The target is a DUF3467 domain-containing protein from Oceanospirillaceae.

Target sequence: MSDQQVKISAYVSPDLEYCYRDIANIFVGSDEVTFEFGNHHKSSPGNAVINNRIVMSLANAYDLQQRLQQALMEAQQALLREQQGG

Starting minibinder sequence: SKEVEAELDEIERLIREGRGDDPEVRAAFEELANKYLGAVPFSPEGLKARGLPVPEGDFAVAFLRERLKVIRRFLEIAMKLRAAANQ

Predicted structure:
Amino acid sequence: MSDQQVKISAYVSPDLEYCYRDIANIFVGSDEVTFEFGNHHKSSPGNAVINNRIVMSLANAYDLQQRLQQALMEAQQALLREQQGG
Amino acid sequence: SKEVEAELDEIERLIREGRGDDPEVRAAFEELANKYLGAVPFSPEGLKARGLPVPEGDFAVAFLRERLKVIRRFLEIAMKLRAAANQ
């Protein structure tokens, strides 16, 4: 019996919007991680407005962390090559 | 920072000593996570407001890489605590 690779296809929802967030709260629970994203309050320093909550399993949050780490490493390497290329 | 790493080292020591399912160890971990992971600034203005060093050059890449290392360690310890509670 041959194994088939499971592939995941994704499409962008027609009502997806870009949003900018400059702060995050991260809560690590027993079985999940909760991200709260928001922005600094323009007229009240030290305060923020939370606009998004995203919950995922510990395993999915760990995978996300690894993917972000790799992406940032690749971005830094690309920047260094650009600075060294002439 | 050195302070976060020392506190995380202590929690890992307690887990190695078999106290990973101890509610007091879990409470200490959750308190530490709330202290260091809450309201994480991504911007130079947020860092300055908290008295943290503002990296020169490509702030987003260097700062996020360091923050991700801390987050990774919290997630690893959380998974060890979950595994110990399921024993």
């Amino acid at each position: 019996m041959s194994d088939q690779q499971v592939k995941i296809s994704a499409y962008v929802s027609p009502d997806l919007e870009y949003c900018y967030r400059d702060i995050a709260n991260i809560f690590v629970g027993s079985d999940e991680v909760t991200f709260e994203f928001g922005n600094h309050h323009k007229s009240s320093p030290g305060n923020a407005v939370i606009n998004n909550r995203i919950v995922m399993s510990l395993a999915n949050a760990y995978d996300l962390q690894q993917r972000l780490q790799q992406a940032l490493m690749e971005a830094q390497q690309a920047l260094l090559r650009e600075q060294q290329g002439g | 920072s050195k302070e976060v790493e020392a506190e995380l080292d202590e929690i890992e020591r307690l887990i190695r000593e078999g106290r990973g399912d101890d509610p007091e160890v879990r409470a200490a971990f959750e308190e530490l996570a709330n202290k260091y992971l809450g309201a994480v600034p991504f911007s130079p203005e947020g860092l300055k407001a908290r008295g943290l060093p503002v990296p020169e050059g490509d702030f987003a890449v260097a700062f996020l890489r360091e923050r991700l290392k801390v987050i990774r360690r919290f997630l690893e310890i959380a998974m060890k605590l979950r595994a110990a509670a399921n024993q």

All structures and binding effects here are model predictions, and experiments might show otherwise.

The first design mutates the starting binder with L37K and L75F, and is expected to reduce affinity sharply. Originally, L37 lies against target I26 and shares a backbone hydrogen bond with it, while L75 rests on target A61 and Y62. The variant has no reliable binding pose. Lysine brings charge to a nonpolar contact and phenylalanine may crowd the target helix, so either could be responsible.

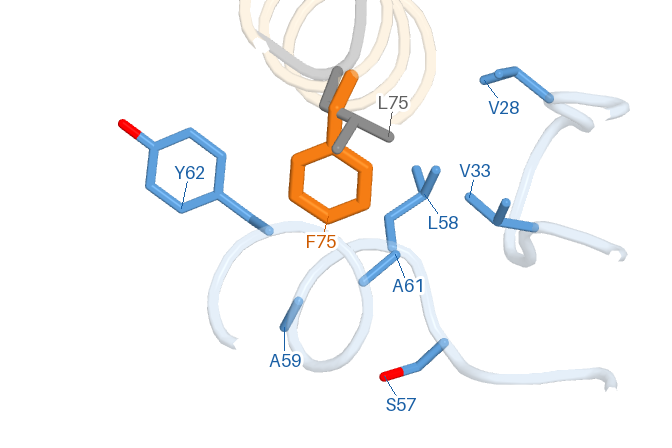
Binder L75F, overlaid on the starting pose near target A61 and Y62, with the old side chain gray, the new one orange and target residues blue. Each close-up shows one of several predicted models, with close polar atoms joined by dashes; a bond that most other predictions lack is treated as absent in the text.

Next come L64E and I71A, a pair predicted to be strongly deleterious. Both sit in the binder's fourth helix, where L64 grazes target L72 and I71 packs against target I26. The mutant cannot be placed with confidence. Adding charge beside one hydrophobic residue and withdrawing bulk from another plausibly undermines the nonpolar interface.

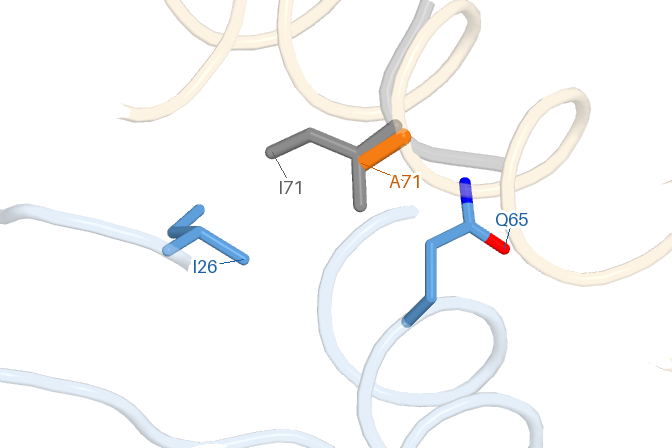
Binder I71A, overlaid on the starting pose beside target I26 and Q65.

E30Q with R50A is expected to enhance affinity. In the binder's second helix, E30 only brushes target S30, whereas Q30 hydrogen-bonds to the backbone of target V28. An amide can donate a hydrogen bond that a carboxylate cannot, which may help. Position 50 makes no lasting target contact before or after, and binder L68 loses its backbone hydrogen bond to target Q65. Both mutations carry forward in what becomes the current lead.

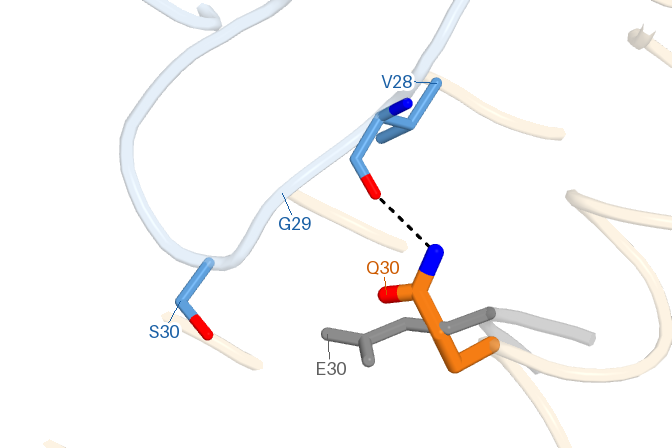
Binder E30Q beside target V28, G29 and S30.

The predicted effect of E45Q and A49G is neutral. These third-helix residues trade glancing contacts with target H40 for equally faint ones, Q45 with target Y20 and D22, and G49 with target P45 and G46. Binder R82 also loses its packing with target D31. Little seems to depend on these peripheral contacts, and the current lead stays.

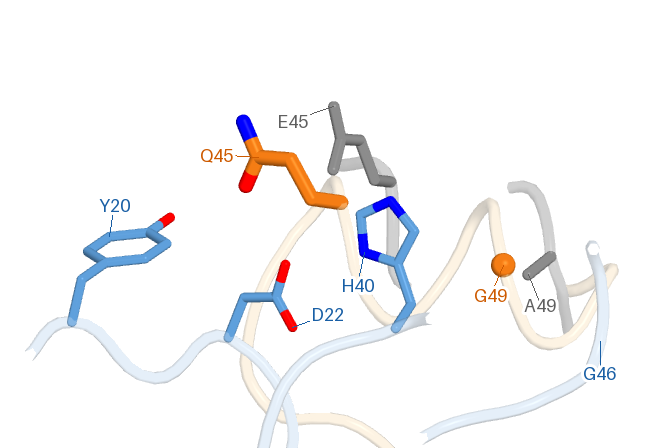
Binder E45Q and A49G near target Y20, D22, H40 and G46.

Combining G46E and L68K is expected to reduce affinity greatly. In the current lead, G46 just reaches target H40, and binder L68 nestles among target L68, Q69 and L72. No dependable pose emerges for the variant. Burying lysine against leucines is probably costly, though glutamate may also need room that glycine's site lacks.

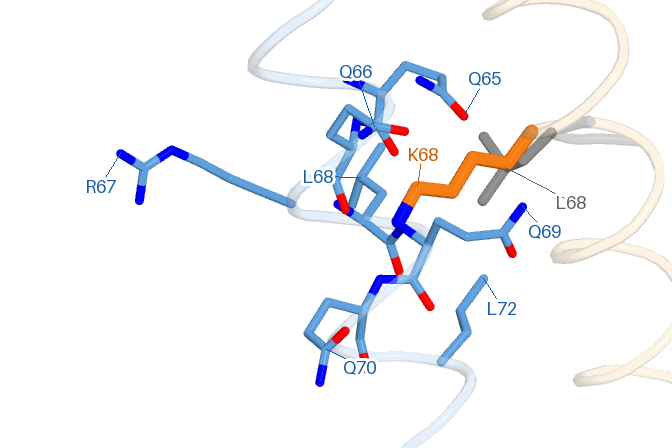
Binder L68K, overlaid on the lead's pose near target Q65, L68, Q69 and L72.

P41D and E76Y together are predicted to be highly deleterious. The binder's loop residue P41 lightly touches target I23, while E76 both packs against and hydrogen-bonds to target Y62. The mutant's binding mode is uncertain. Losing proline may loosen the loop that runs along the target's strand, and tyrosine may fail to reproduce glutamate's interaction.

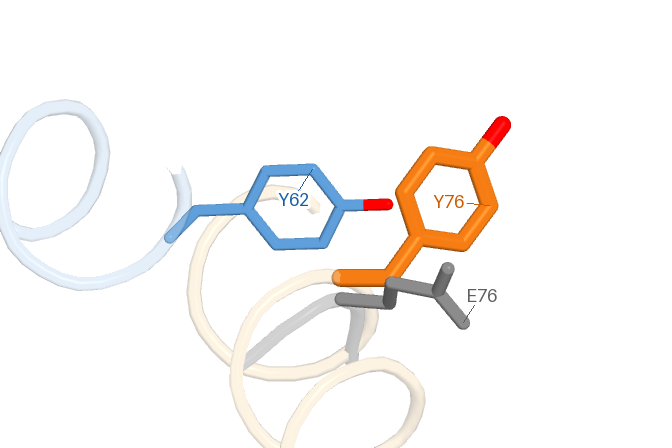
Binder E76Y, overlaid on the lead's pose beside target Y62.

With D58I and R82Q, at opposite ends of the fourth helix, affinity is expected to rise. D58 contacts target L79, but I58 extends this to target Q76 and L80, a leucine-rich surface that should suit a hydrocarbon better than an acid. R82 lies against target D31 and L58; Q82 keeps the L58 contact and hydrogen-bonds to D31. Binder L68 also regains its backbone bond to target Q65. Either mutation could supply the gain, and both enter the current lead.

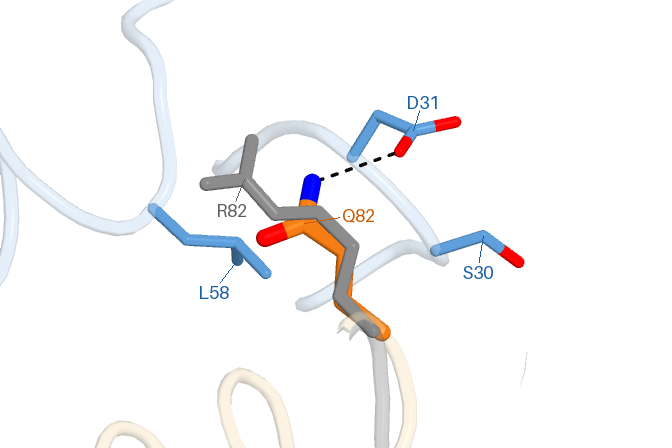
Binder R82Q with target S30, D31 and L58.

For F29M and G46L, the prediction is a steep drop in affinity. Binder F29 had rested on target V28, with G46 skimming target D22 and H40, but the variant yields no trustworthy complex. Methionine may replace the rigid ring poorly. Alternatively, since both glutamate and leucine at position 46 accompany large losses, that site may have no space for a sizable side chain.

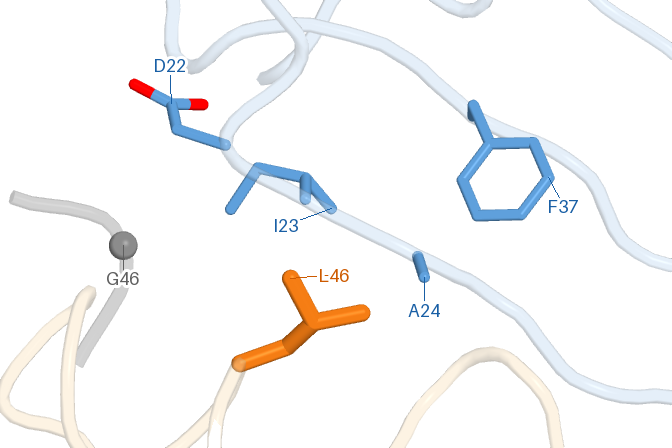
Binder G46L, overlaid on the lead's pose near target D22, I23, A24 and F37.

The design carrying L64I and L68F is predicted to be severely deleterious. I64 grazes target L72 as leucine did, and F68 still meets target L68, Q69 and L72. However, the backbone hydrogen bond from position 68 to target Q65 disappears, as does binder S43's contact with target D22. These shifts hardly explain so large an effect, though the ring may force a poorer fit between the helices.

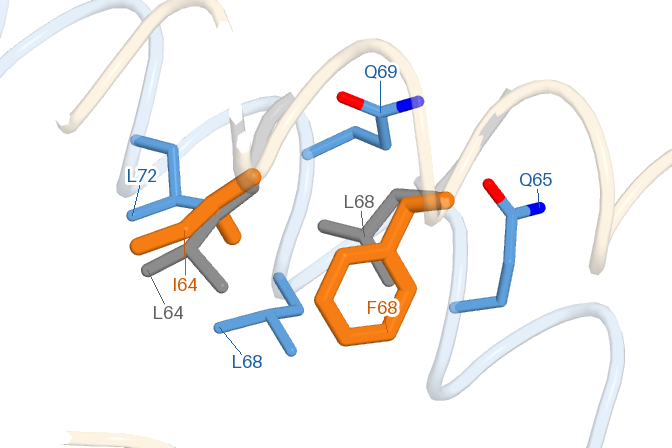
Binder L68F and L64I facing target Q65, L68, Q69 and L72.

Pairing E76Q with M79F is expected to reduce affinity. Binder E76 hydrogen-bonds to and lies against target Y62, which its glutamine replacement scarcely reaches. F79 keeps methionine's contacts with target L58 and Y62 and adds A59, while binder Q82 gains a hydrogen bond to the backbone of target S30. The new contacts may not repay the lost interaction with the tyrosine, and the current lead is retained.

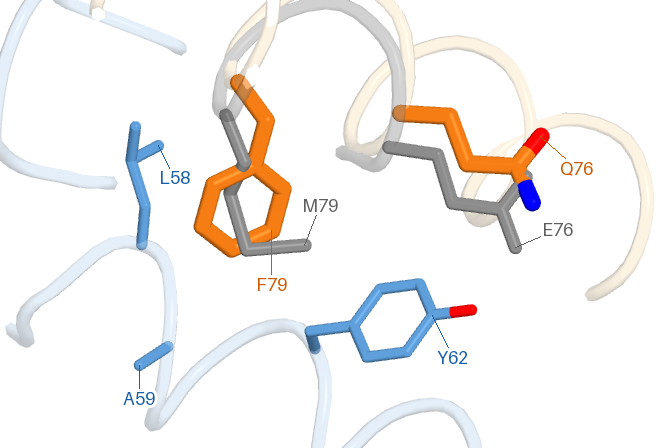
Binder M79F and E76Q beside target L58, A59 and Y62.

V61I plus R65L, on the fourth helix, is predicted to be beneficial. I61 preserves valine's contacts with target L72, Q76 and L79 and also reaches A75. L65 gives up arginine's hydrogen bond to target Q76, but keeps its packing with target L72 and M73 and adds Q69. Fuller nonpolar coverage of this helix plausibly outweighs an exposed polar bond. The pair joins the current lead.

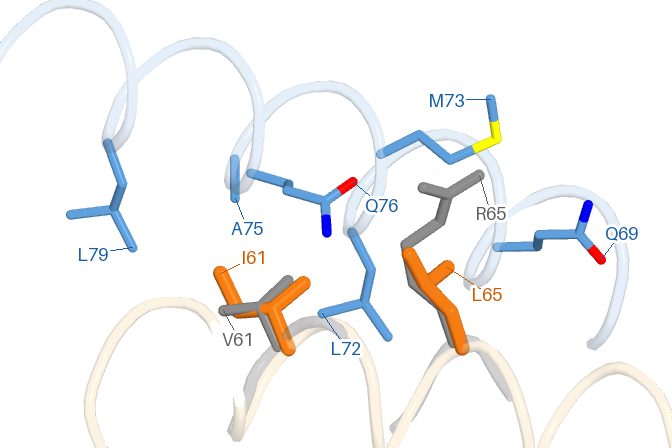
Binder R65L and V61I against target Q69, L72, M73, A75, Q76 and L79.

Introducing L37Y and F42A into the binder's loop is expected to reduce affinity. Y37 still touches target I26 but loses leucine's backbone hydrogen bond to it. F42 spans target R21 through A24 and pairs with the backbone of D22, whereas A42 holds no stable contact. Binder L75 gains contacts with target V28 and Q65, but binder Q30 and I71 lose theirs with target V28 and I26, respectively. The loop appears to lose its grip on the strand.

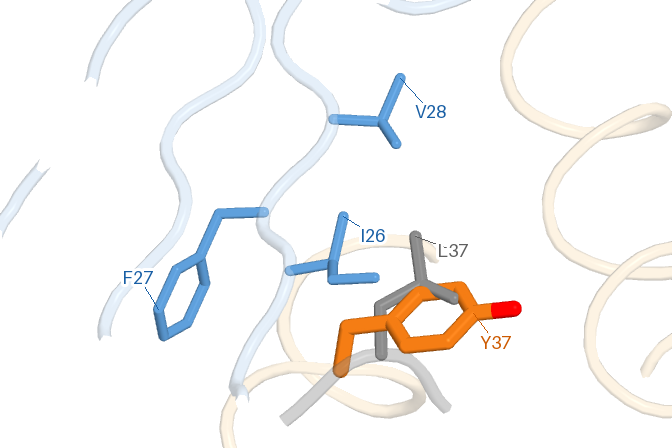
Binder L37Y next to target I26, F27 and V28.

A large loss of affinity is predicted for E45R with I71P. In the current lead, E45 only skirts target Y20 and I71 covers target I26; the mutant has no credible pose. Proline is the likelier cause, because it lacks the backbone NH needed in the middle of a helix, although the charge reversal may contribute.

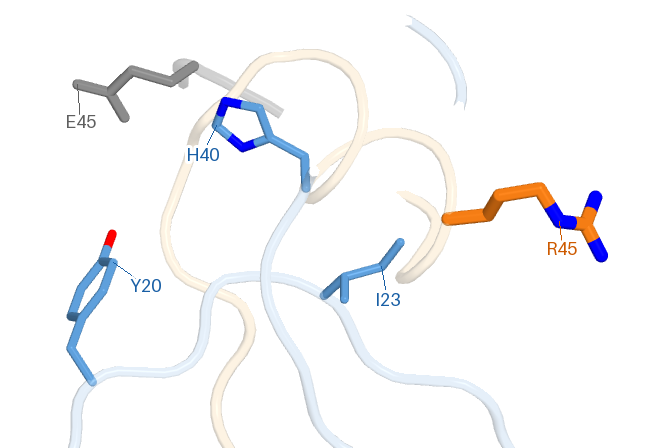
Binder E45R, overlaid on the lead's pose near target Y20, I23 and H40.

The mutations Q30R and A60M are predicted to be beneficial. R30 gives up glutamine's hydrogen bond to the backbone of target V28 and merely brushes target V28, G29 and S30. Position 60 has no persistent target contact in either form, and binder R26 loses contact with target S30. The contacts do not explain the gain, but they suggest that the Q30 bond is dispensable. Both mutations pass into the current lead.

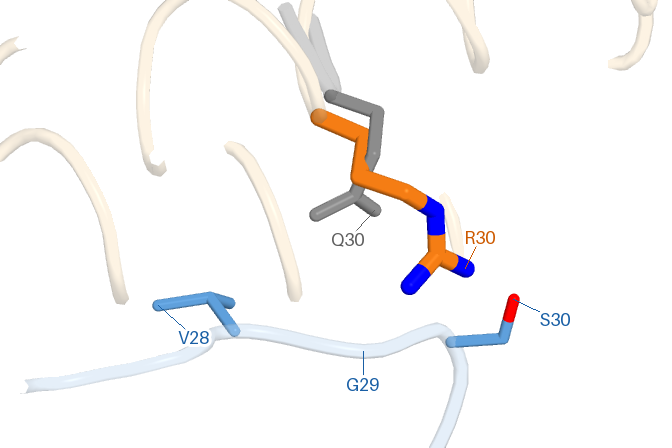
Binder Q30R near target V28, G29 and S30.

Affinity is expected to fall with F29I and E45V. I29 fails to maintain phenylalanine's contact with target V28, and position 45 swaps a faint touch of target Y20 for one of D22. Binder F42 also loses its contact with target R21 and its backbone bond to target D22. Isoleucine may be too short here, and both new residues are beta-branched, which helices tend to disfavor.

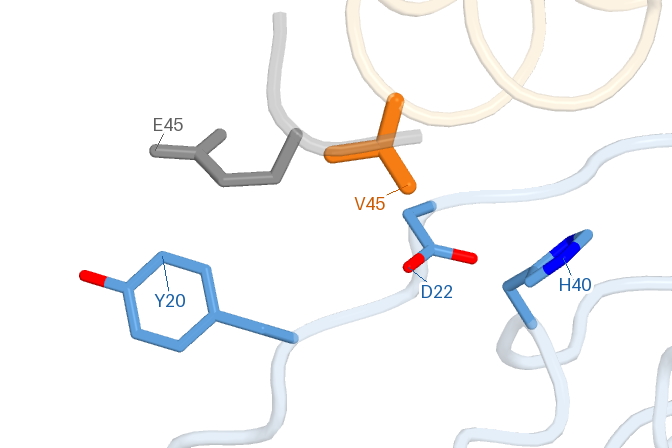
Binder E45V near target Y20, D22 and H40.

Making I61V and L75Q is predicted to be strongly deleterious. In the current lead, I61 contacts target L72, A75 and Q76, and L75 sits against target A61 and Y62. The variant's placement is unreliable. Since earlier leads accommodate V61, suspicion falls mainly on the polar glutamine entering a hydrophobic site.

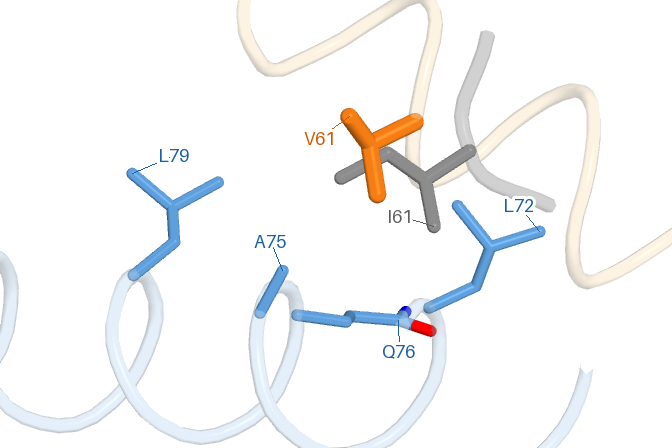
Binder I61V, overlaid on the lead's pose near target L72, A75, Q76 and L79.

The best design overall carries E30R, R50A, D58I, A60M, V61I, R65L and R82Q. It has a confidently modelled interface and is predicted to bind far better than the starting binder.

Final sequence: SKEVEAELDEIERLIREGRGDDPEVRAAFRELANKYLGAVPFSPEGLKAAGLPVPEGIFMIAFLLERLKVIRRFLEIAMKLQAAANQ

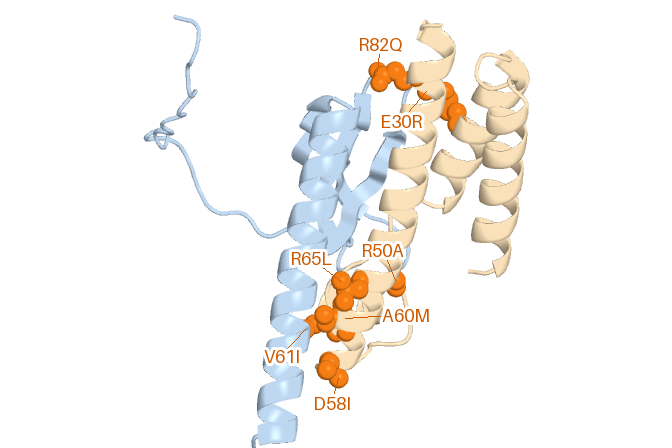
The final complex, with the target pale blue, the binder pale orange and side chains that differ from the start shown as orange spheres.

The predictions favor a binder that lays a largely hydrophobic helix along the target's helix, although paired mutations leave each position's contribution an inference. Aliphatic side chains at binder positions 58, 61, 64 and 65 suit the stretch around target L72, M73, Q76 and L80. Further along, the favored set is leucine at 68 and 75, isoleucine at 71 against target I26, and methionine at 79 against target L58 and Y62. Polar groups fit where they have partners, with binder E76 bonding to target Y62 and binder Q82 to target D31.

The target's strand offers a second anchor, through backbone hydrogen bonds from binder residues 37, 39, 40 and 42. Here the predictions favor leucine at 37 and phenylalanine at 42, supported by F29 against target V28 and glycine at 46. They argue against charged or polar residues in the hydrophobic contacts, aromatic rings at 68 and 75, proline within the binding helix, and trimming the side chains at 29, 42 and 71.